Nanobody design against sulfur reduction protein DsrE

The target is sulfur reduction protein DsrE from unclassified Candidatus Heimdallarchaeota.

Target sequence: MPQKILIMVTFGEDYPDRYEPPLHLATLSATLDTEVQMVYTMQGGLLLKKGTAQRVIAGVGKQPYIELVREVKEFGVKVYVCSPTLERYGLTKDDFIDEVDDIVGGMYAVTEALDADLVFTF

Starting nanobody, numbered sequentially along the chain: QVQLVESGGGLVQPGGSLRLSCVDSRSISDADLMNWYRQAPGKERELVAALAAGGSTKYADSVKGRFTISRDNAKNTVYLQMRDLKPEDTAVYYCNLRPYDPYSRRPWGQGTQVTVSS

In silico complex, binder last:
């Protein structure tokens, strides 16, 4: 069975220096024949809102965040948003870009972390 | 300022071979990830092959066993060796290099056309 890597993203749009490194790590991990999942929680989920993901850019000449997310999905990485983010900010799944594979709860995060070979948190 | 130039495409019969090249105006020795993508008319771009600096690779299922990605740091070149080409491989092929520093990201090149006629 392939090894499993879980990447948690907790930061929001106020930390542009952090936008690309977790996504880069996800793509590198995918080259190791691993199952890679990203779970966006806390303010991290807000990065994946429609409008926000298209607007935010890390530095001059860089792609919008949505393009970075599309690149990791091209590597087969799964992208999730944690349901407490939706509840806290009054959002529904329709508020997020289509690149989000699903909304997941805290129990999903715990069970997947227990089964993961590596967990990274940003 | 930084440009990737893809070359080596062309018209080939089914079952044929091509080797694509991607040359960067800057050194590729600091790239963490080197990728080939393709896009056929009316279709979304897809990842074809990836090579990490550590040597690991990832291939799209549709090309596994037929395509090989490689690099030559002395020539600042990334290659895609394509064998047993099929009509469904017809597309524009793009190279993409990602340096260790994600803020030094290189822009996309214009690509090279591969046409497999049946």
């Amino acid at each position: 069975m392939p090894q499993k890597i879980l990447i948690m993203v907790t930061f929001g749009e106020d930390y542009p220096d952090r936008y690309e490194p977790p996504l880069h790590l996800a793509t590198l991990s995918a080259t190791l024949d691993t199952e890679v999942q990203m779970v966006y929680t806390m303010q991290g989920g807000l990065l994946l809102k429609k409008g926000t993901a298209q607007r935010v850019i890390a530095g001059v000449g860089k792609q919008p965040y949505i393009e970075l997310v599309r690149e990791v999905k091209e590597f087969g990485v799964k992208v999730y948003v944690c349901s407490p983010t939706l509840e806290r900010y009054g959002l529904t799944k329709d508020d997020f870009i289509d690149e989000v594979d699903d909304i997941v709860g805290g129990m999903y995060a715990v069970t997947e972390a227990l089964d993961a070979d590596l967990v990274f948190t940003f | 300022q930084v440009q990737l130039v893809e070359s080596g495409g062309g018209l080939v019969q089914p079952g044929g071979s091509l080797r694509l090249s991607c040359v960067d105006s800057r050194s590729i020795s600091d790239a963490d990830l080197m990728n080939w993508y393709r896009q056929a008319p009316g279709k979304e771009r897809e990842l074809v092959a990836a090579l990490a600096a550590g040597g690991s690779t990832k291939y799209a299922d549709s090309v596994k066993g037929r395509f090989t990605i490689s690099r030559d740091n002395a020539k600042n070149t990334v290659y895609l060796q394509m064998r047993d080409l099929k009509p469904e491989d017809t597309a524009v092929y793009y190279c993409n290099l990602r340096p260790y520093d994600p803020y030094s990201r290189r822009p996309w090149g214009q690509g090279t056309q591969v046409t497999v006629s049946s």

Every structure and binding outcome here is a computational prediction, not a measurement.

Q: What does S29K/R98H/D101S do to the starting nanobody?

A: In CDR3, R98 forms salt bridges with target E20 and E71 and hydrogen-bonds to target H24. S29 in CDR1 and D101 in CDR3 make no lasting contact. The mutant is predicted to bind better and becomes the parent, the design on which further changes are made. H98 only grazes the target, while K29 and S101 stay free. Binder R105 loses its salt bridges, and R106 takes over target E71. The added lysine and removed aspartate may suit this acidic surface, but no single change can be credited.

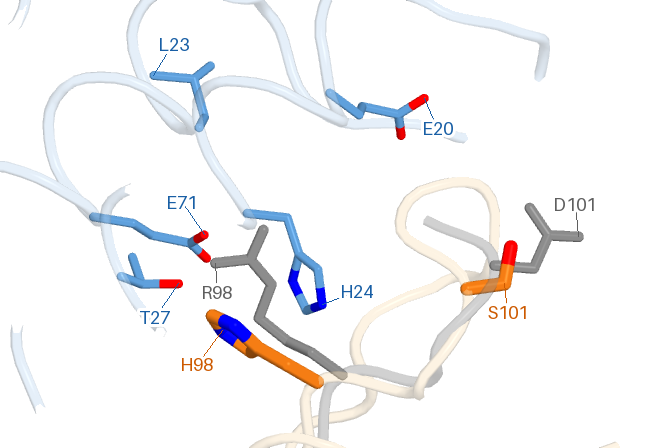
R98H and D101S near target E20, H24 and E71, with old side chains gray, new ones orange and target residues blue. Only one of the repeated predictions is pictured each time, with dashes for its possible hydrogen bonds; the text follows the consensus of the predictions, so the two can differ.

Q: How does L33I fare?

A: L33 in CDR1 rests against target T27, L28 and F75. The change is predicted to diminish binding, so leucine stays. Isoleucine reaches the same residues, leaving the result unexplained by contacts, though this largely hydrophobic patch may prefer leucine's shape.

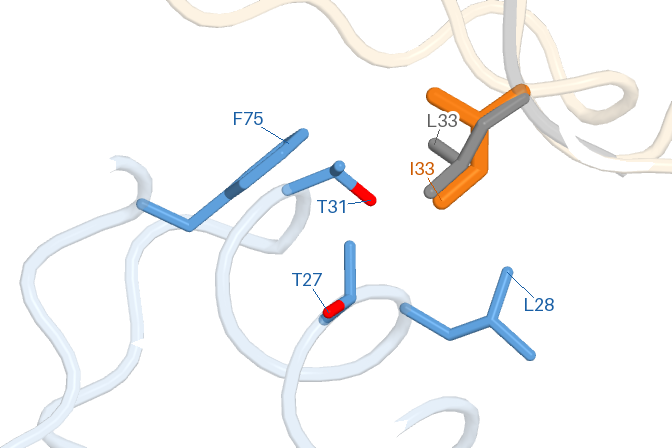
L33I beside target T27, L28 and F75.

Q: What happens with K58H/S104Y/R106N?

A: K58 in CDR2 lies against target F75. In CDR3, S104 brushes target K62 and R106 pairs with target E71. Predicted affinity is much lower, and the parent stands. Y104 settles against K62, but H58 and N106 lose contact, and framework R45 loses its salt bridge to target E74. Removing positive charges opposite a glutamate-rich helix is a plausible cause.

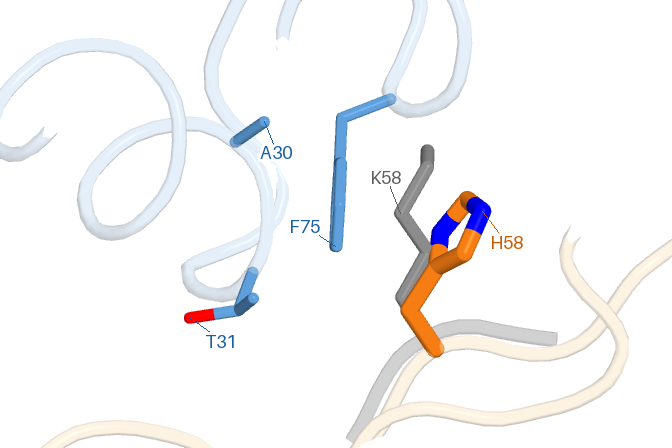
K58H near target A30, T31 and F75.

Q: What is the effect of N35W?

A: N35 in CDR1 makes only glancing contact with target F75. This mutant underperforms in silico and is dropped. Tryptophan does pack against F75, but binder P102 lifts off target E20, P21 and H24. The large ring may gain its contact at the cost of seating CDR3 less well.

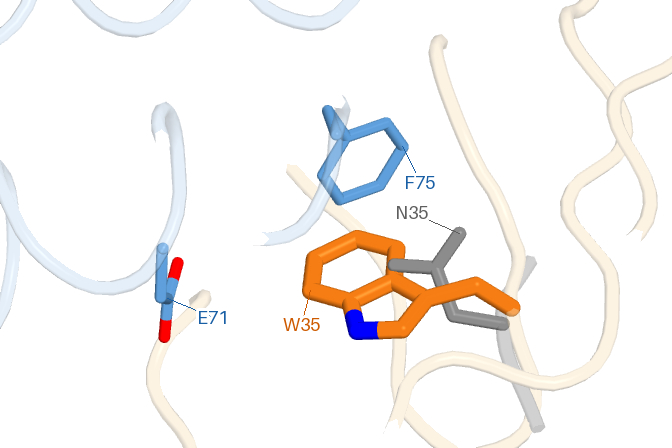
N35W near target E71 and F75.

Q: And D32N?

A: D32 in CDR1 hydrogen-bonds to target H24 and lies against both H24 and L28. The change is expected to reduce affinity sharply, so it is not kept. Asparagine leaves H24 and only skims L28. Since the two side chains are nearly the same size, the carboxylate probably matters, whether as a partner for histidine or in shaping the loop.

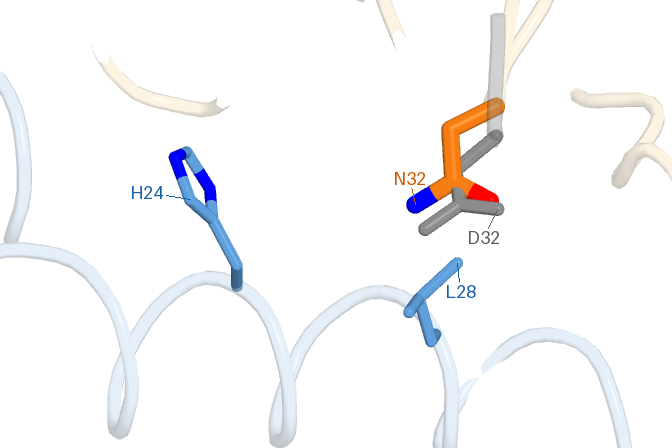
D32N beside target H24 and L28.

Q: What does R106L do by itself?

A: R106 supplies the CDR3 salt bridge to target E71. The mutant is predicted to bind worse, and arginine remains. Leucine finds no stable partner, and binder P102 slips off target E20. Binder R105 and Y37 pick up E71, but that arrangement apparently does not replace a positive charge at position 106.

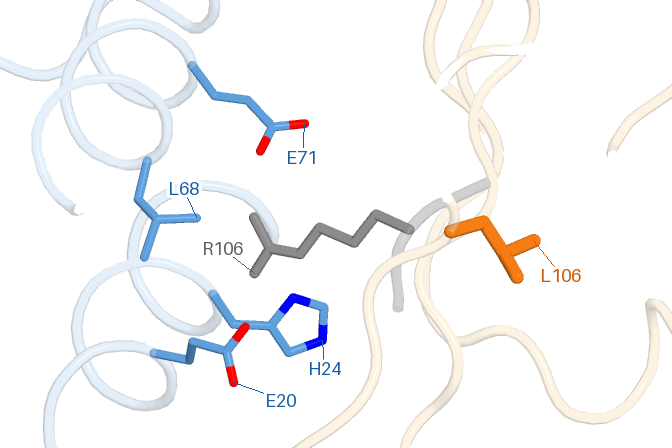
R106L near target E20, H24, L68 and E71.

Q: How does the parent respond to N35F/A52L/R105H?

A: N35 grazes target F75, A52 in CDR2 grazes target T31, and R105 hydrogen-bonds to the backbone of target V60. Predicted affinity falls steeply, and the mutant is discarded. No reliable binding geometry emerges, so there are no new contacts to read. Crowding at positions 35 and 52 is possible, as is a cost from losing the arginine.

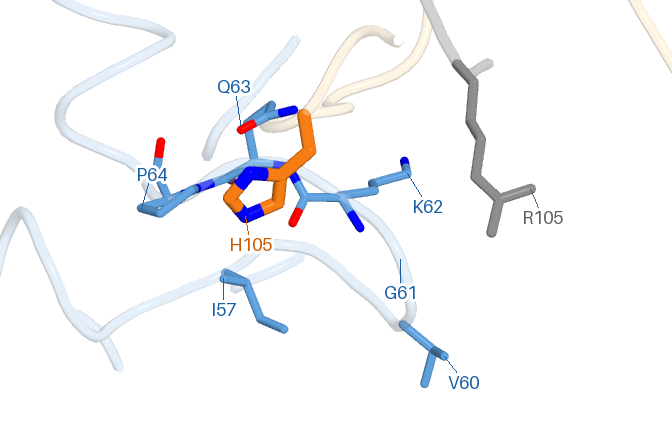
R105H near target V60, G61, K62 and Q63, with the mutant laid onto the parent's pose.

Q: What comes of A52T?

A: The methyl group of A52 sits just within reach of target T31. The change is predicted to diminish binding and is left behind. Threonine packs against T31, as binder L33 and K58 now do too, but binder S56 loses its hydrogen bonds there and L33 leaves target L28. A small residue at 52 probably leaves room for S56 to bond.

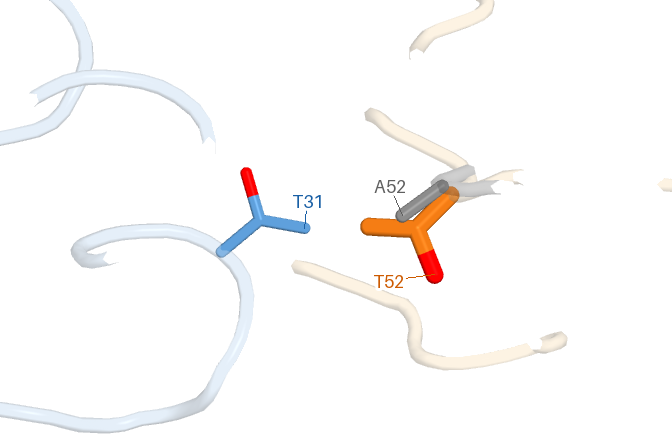
A52T beside target T31.

Q: What about T57I/S104W/R105M?

A: T57 in CDR2 brushes target T31, S104 brushes target K62, and R105 bonds to the backbone of target V60. The combination underperforms in silico, leaving the parent in place. M105 packs against target Q63, while I57 and W104 make only slight contact. The nanobody shifts, pulling P102 off target P21 and Y103 off target D17. These hydrophobic replacements seem a poor trade for the original CDR3 fit.

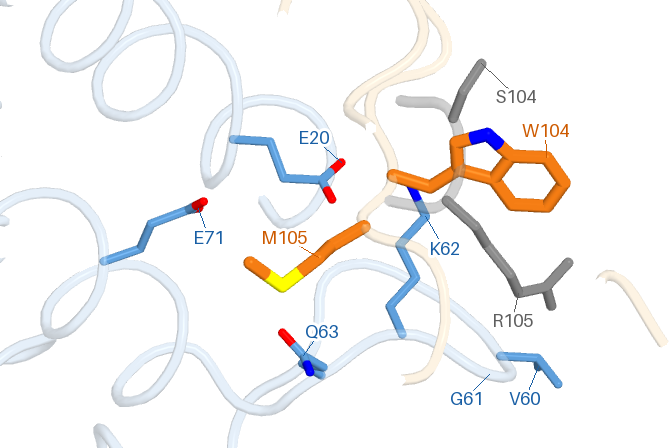
R105M and S104W near target E20, V60, K62 and Q63.

Q: How does L33F/A52T/S56N turn out?

A: L33 covers target T27, L28 and F75, A52 skims target T31, and S56 in CDR2 hydrogen-bonds to that threonine's side chain and backbone. The mutant is predicted to bind far worse and is set aside. The model finds no dependable placement for it. Enlarging these residues together may overfill the space around T31, though only A52T has a known predicted cost of its own.

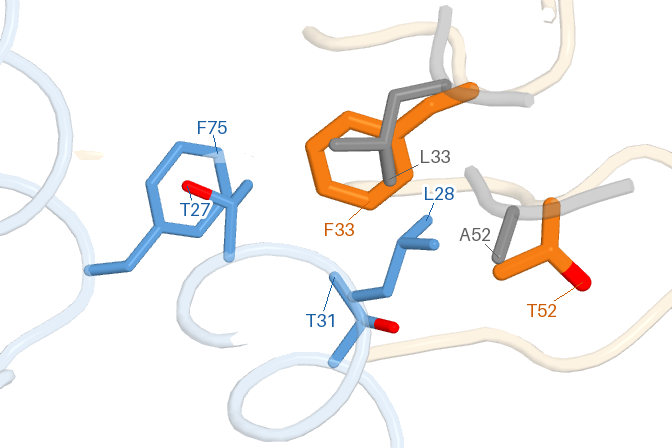
L33F and A52T near target T27, L28, T31 and F75.

Q: What follows from L33Y/R105Y/R106H?

A: L33 occupies the patch around target L28 and F75, while R105 and R106 hold the target's V60 backbone and E71. These changes are expected to reduce affinity greatly, and none is retained. The complex cannot be modelled with confidence. L33 and R106 each prove sensitive when changed alone, so disturbing both may weaken separate anchors at once.

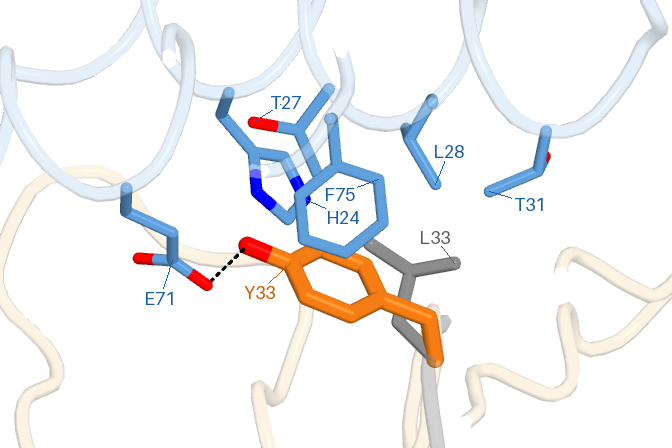
L33Y near target T27, L28, T31 and F75.

Q: What does N35A do?

A: The amide of N35 lies at the edge of target F75. With alanine, predicted affinity is lower, so asparagine stays. A35 still grazes F75, but target E71 passes from binder R106 to R105 and Y37. Both shrinking and enlarging position 35 disturb CDR3 contacts, suggesting that asparagine helps position that loop.

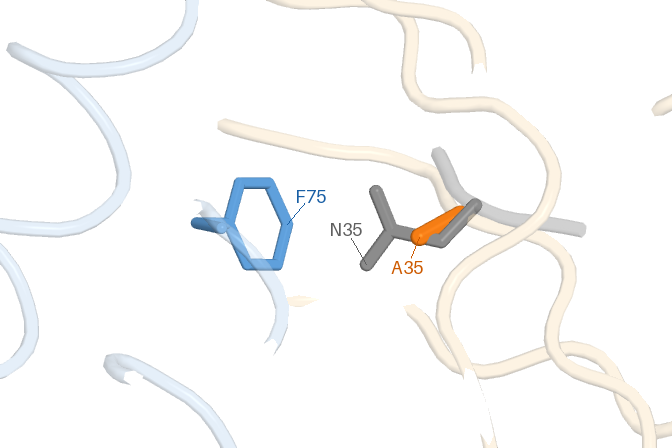
N35A near target F75.

Q: How does T57I perform alone?

A: T57 has only a marginal contact with target T31. The mutant is predicted to bind worse and is not carried forward. Isoleucine keeps the same marginal contact, and the interface offers no explanation.

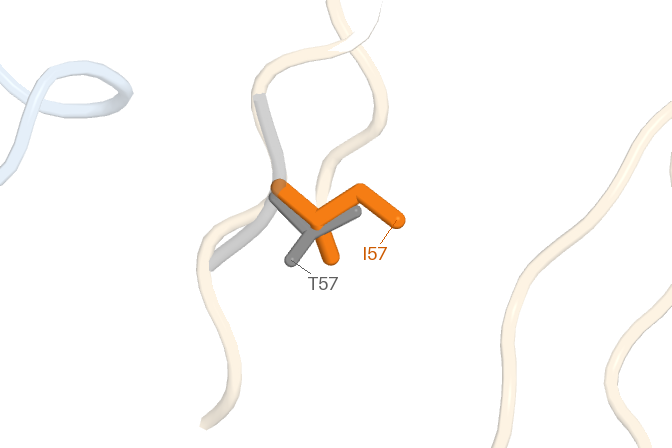
T57I, with no target residue close enough to be drawn.

Q: What is the result of Y103L?

A: Y103 in CDR3 packs against target D17 and P21, hydrogen-bonds to the D17 backbone, and bonds through its own backbone to target K62. The change is predicted to diminish binding, and tyrosine is kept. Leucine gives up these contacts and merely brushes target E20, although binder S104 now leans on K62. The site probably needs tyrosine's long ring and hydroxyl.

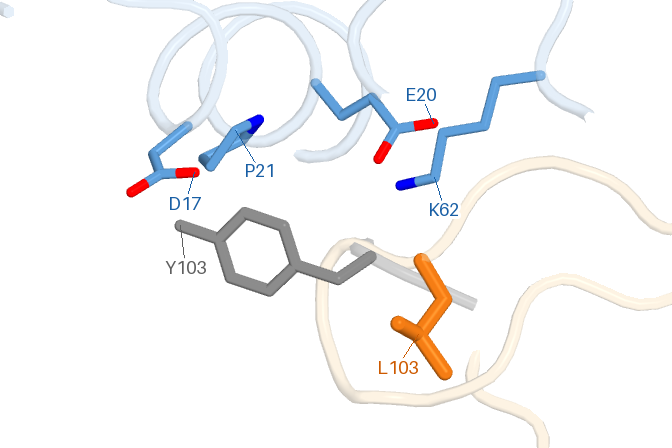
Y103L near target D17, E20, P21 and K62.

Q: What happens with Y100D?

A: Y100 in CDR3 only skims target H24. The mutant outperforms the parent in silico and replaces it. Aspartate makes no persistent contact, so the interface does not explain the gain. A small polar residue may suit the loop better than a little-used aromatic ring.

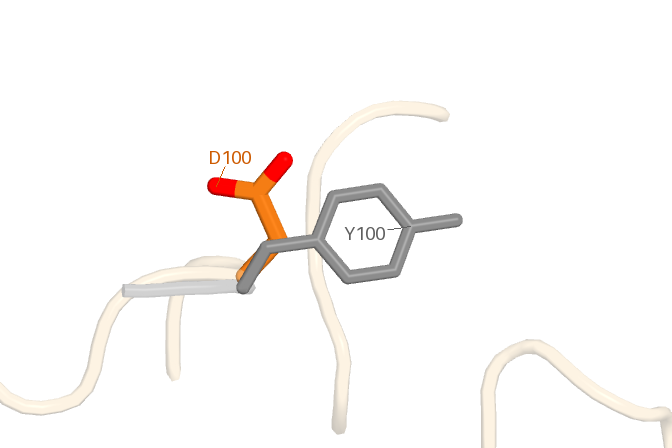
Y100D, with no target residue close enough to be drawn.

Q: How does T57D/P102A/R106Y compare?

A: T57 grazes target T31, and P102 in CDR3 packs against target E20, P21 and H24. R106 now hydrogen-bonds to target Q63 as well as pairing with E71. Predicted affinity is far lower, so the parent is unchanged. D57 still only grazes T31, while A102 and Y106 lose contact. Binder Y103 also leaves target D17, and R45 loses its salt bridge to target E74. Removing both the rigid proline and the arginine probably loosens CDR3.

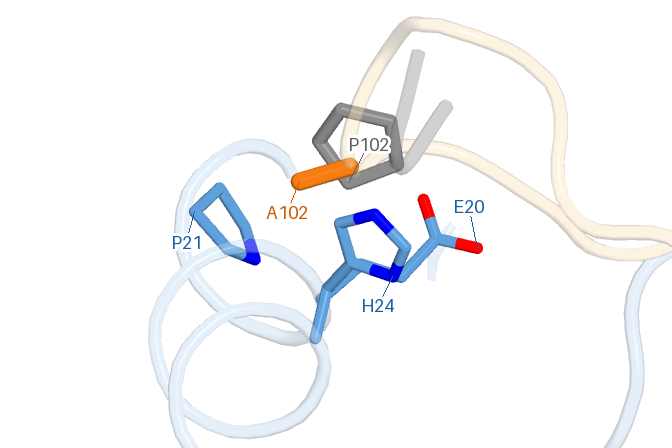
P102A near target E20, P21 and H24.

Q: What does D32L/N35R/S56Q bring?

A: D32 engages target H24 and L28, N35 borders target F75, and S56 hydrogen-bonds to target T31. The mutant is predicted to bind much worse and is abandoned. It yields no trustworthy pose. Losing the carboxylate may be enough, given D32N, but the longer side chains at 35 and 56 could contribute.

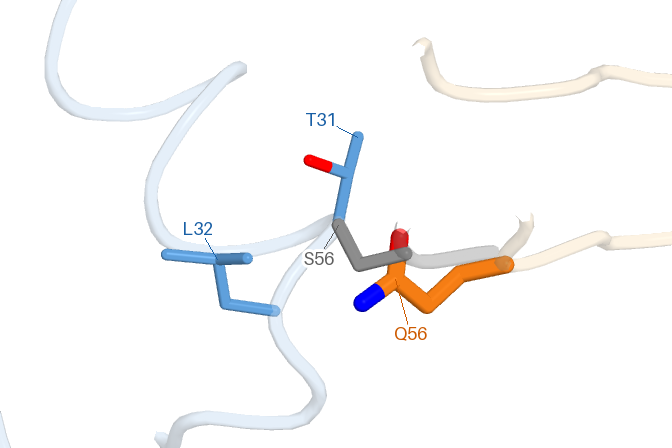
S56Q near target T31 and L32.

Q: What is the effect of A53G?

A: A53 in CDR2 has no regular contact with the target. The change is expected to enhance affinity and is adopted. Glycine makes no contact either, but the backbone of binder D100 now hydrogen-bonds to target H24, while binder D32 releases H24 and L28. Glycine's flexibility may let the loops settle differently. The shift also suggests that the value of D32 need not lie in direct contact.

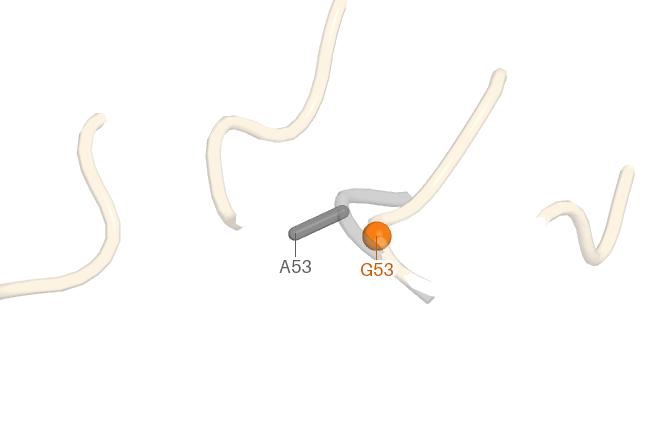
A53G, with no target residue close enough to be drawn.

Q: Which design is best overall?

A: S29K/A53G/R98H/Y100D/D101S is predicted to bind far better than the starting nanobody, with a confidently modelled interface. None of its new side chains makes a firm target contact, so the gains appear indirect.

Its sequence is: QVQLVESGGGLVQPGGSLRLSCVDSRSIKDADLMNWYRQAPGKERELVAALAGGGSTKYADSVKGRFTISRDNAKNTVYLQMRDLKPEDTAVYYCNLHPDSPYSRRPWGQGTQVTVSS

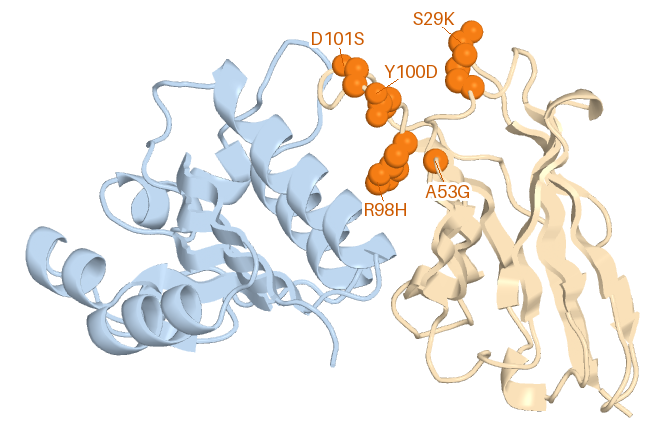
The whole final complex, with the target pale blue, the binder pale orange and the side chains that differ from the start as orange spheres.

Q: What does this target want from a binder?

A: The predictions favor a snug hydrophobic surface against target F75, built from binder L33, L47, A50 and the stalk of K58, with leucine preferred to isoleucine at 33. Around target T31, they favor a small A52 and a hydrogen-bonding S56. The target's acidic helix is met by arginines, R45 for E74 and R106 for E71, with binder Y37 also bonding to E74.

In CDR3, the favored arrangement puts P102 against target E20, P21 and H24, and the ring and hydroxyl of Y103 at target P21 and D17. The D100 backbone bonds to target H24, while Y103, R105 and R106 hydrogen-bond along the target's G61 to Q63 loop. Away from direct contact, the predictions favor keeping binder D32, N35 and T57, with glycine at 53 and aspartate at 100.

They disfavor removing the charge at binder position 32 or 106, replacing Y103 with leucine, and adding bulk at 35 or 52, where extra packing comes at the expense of existing contacts.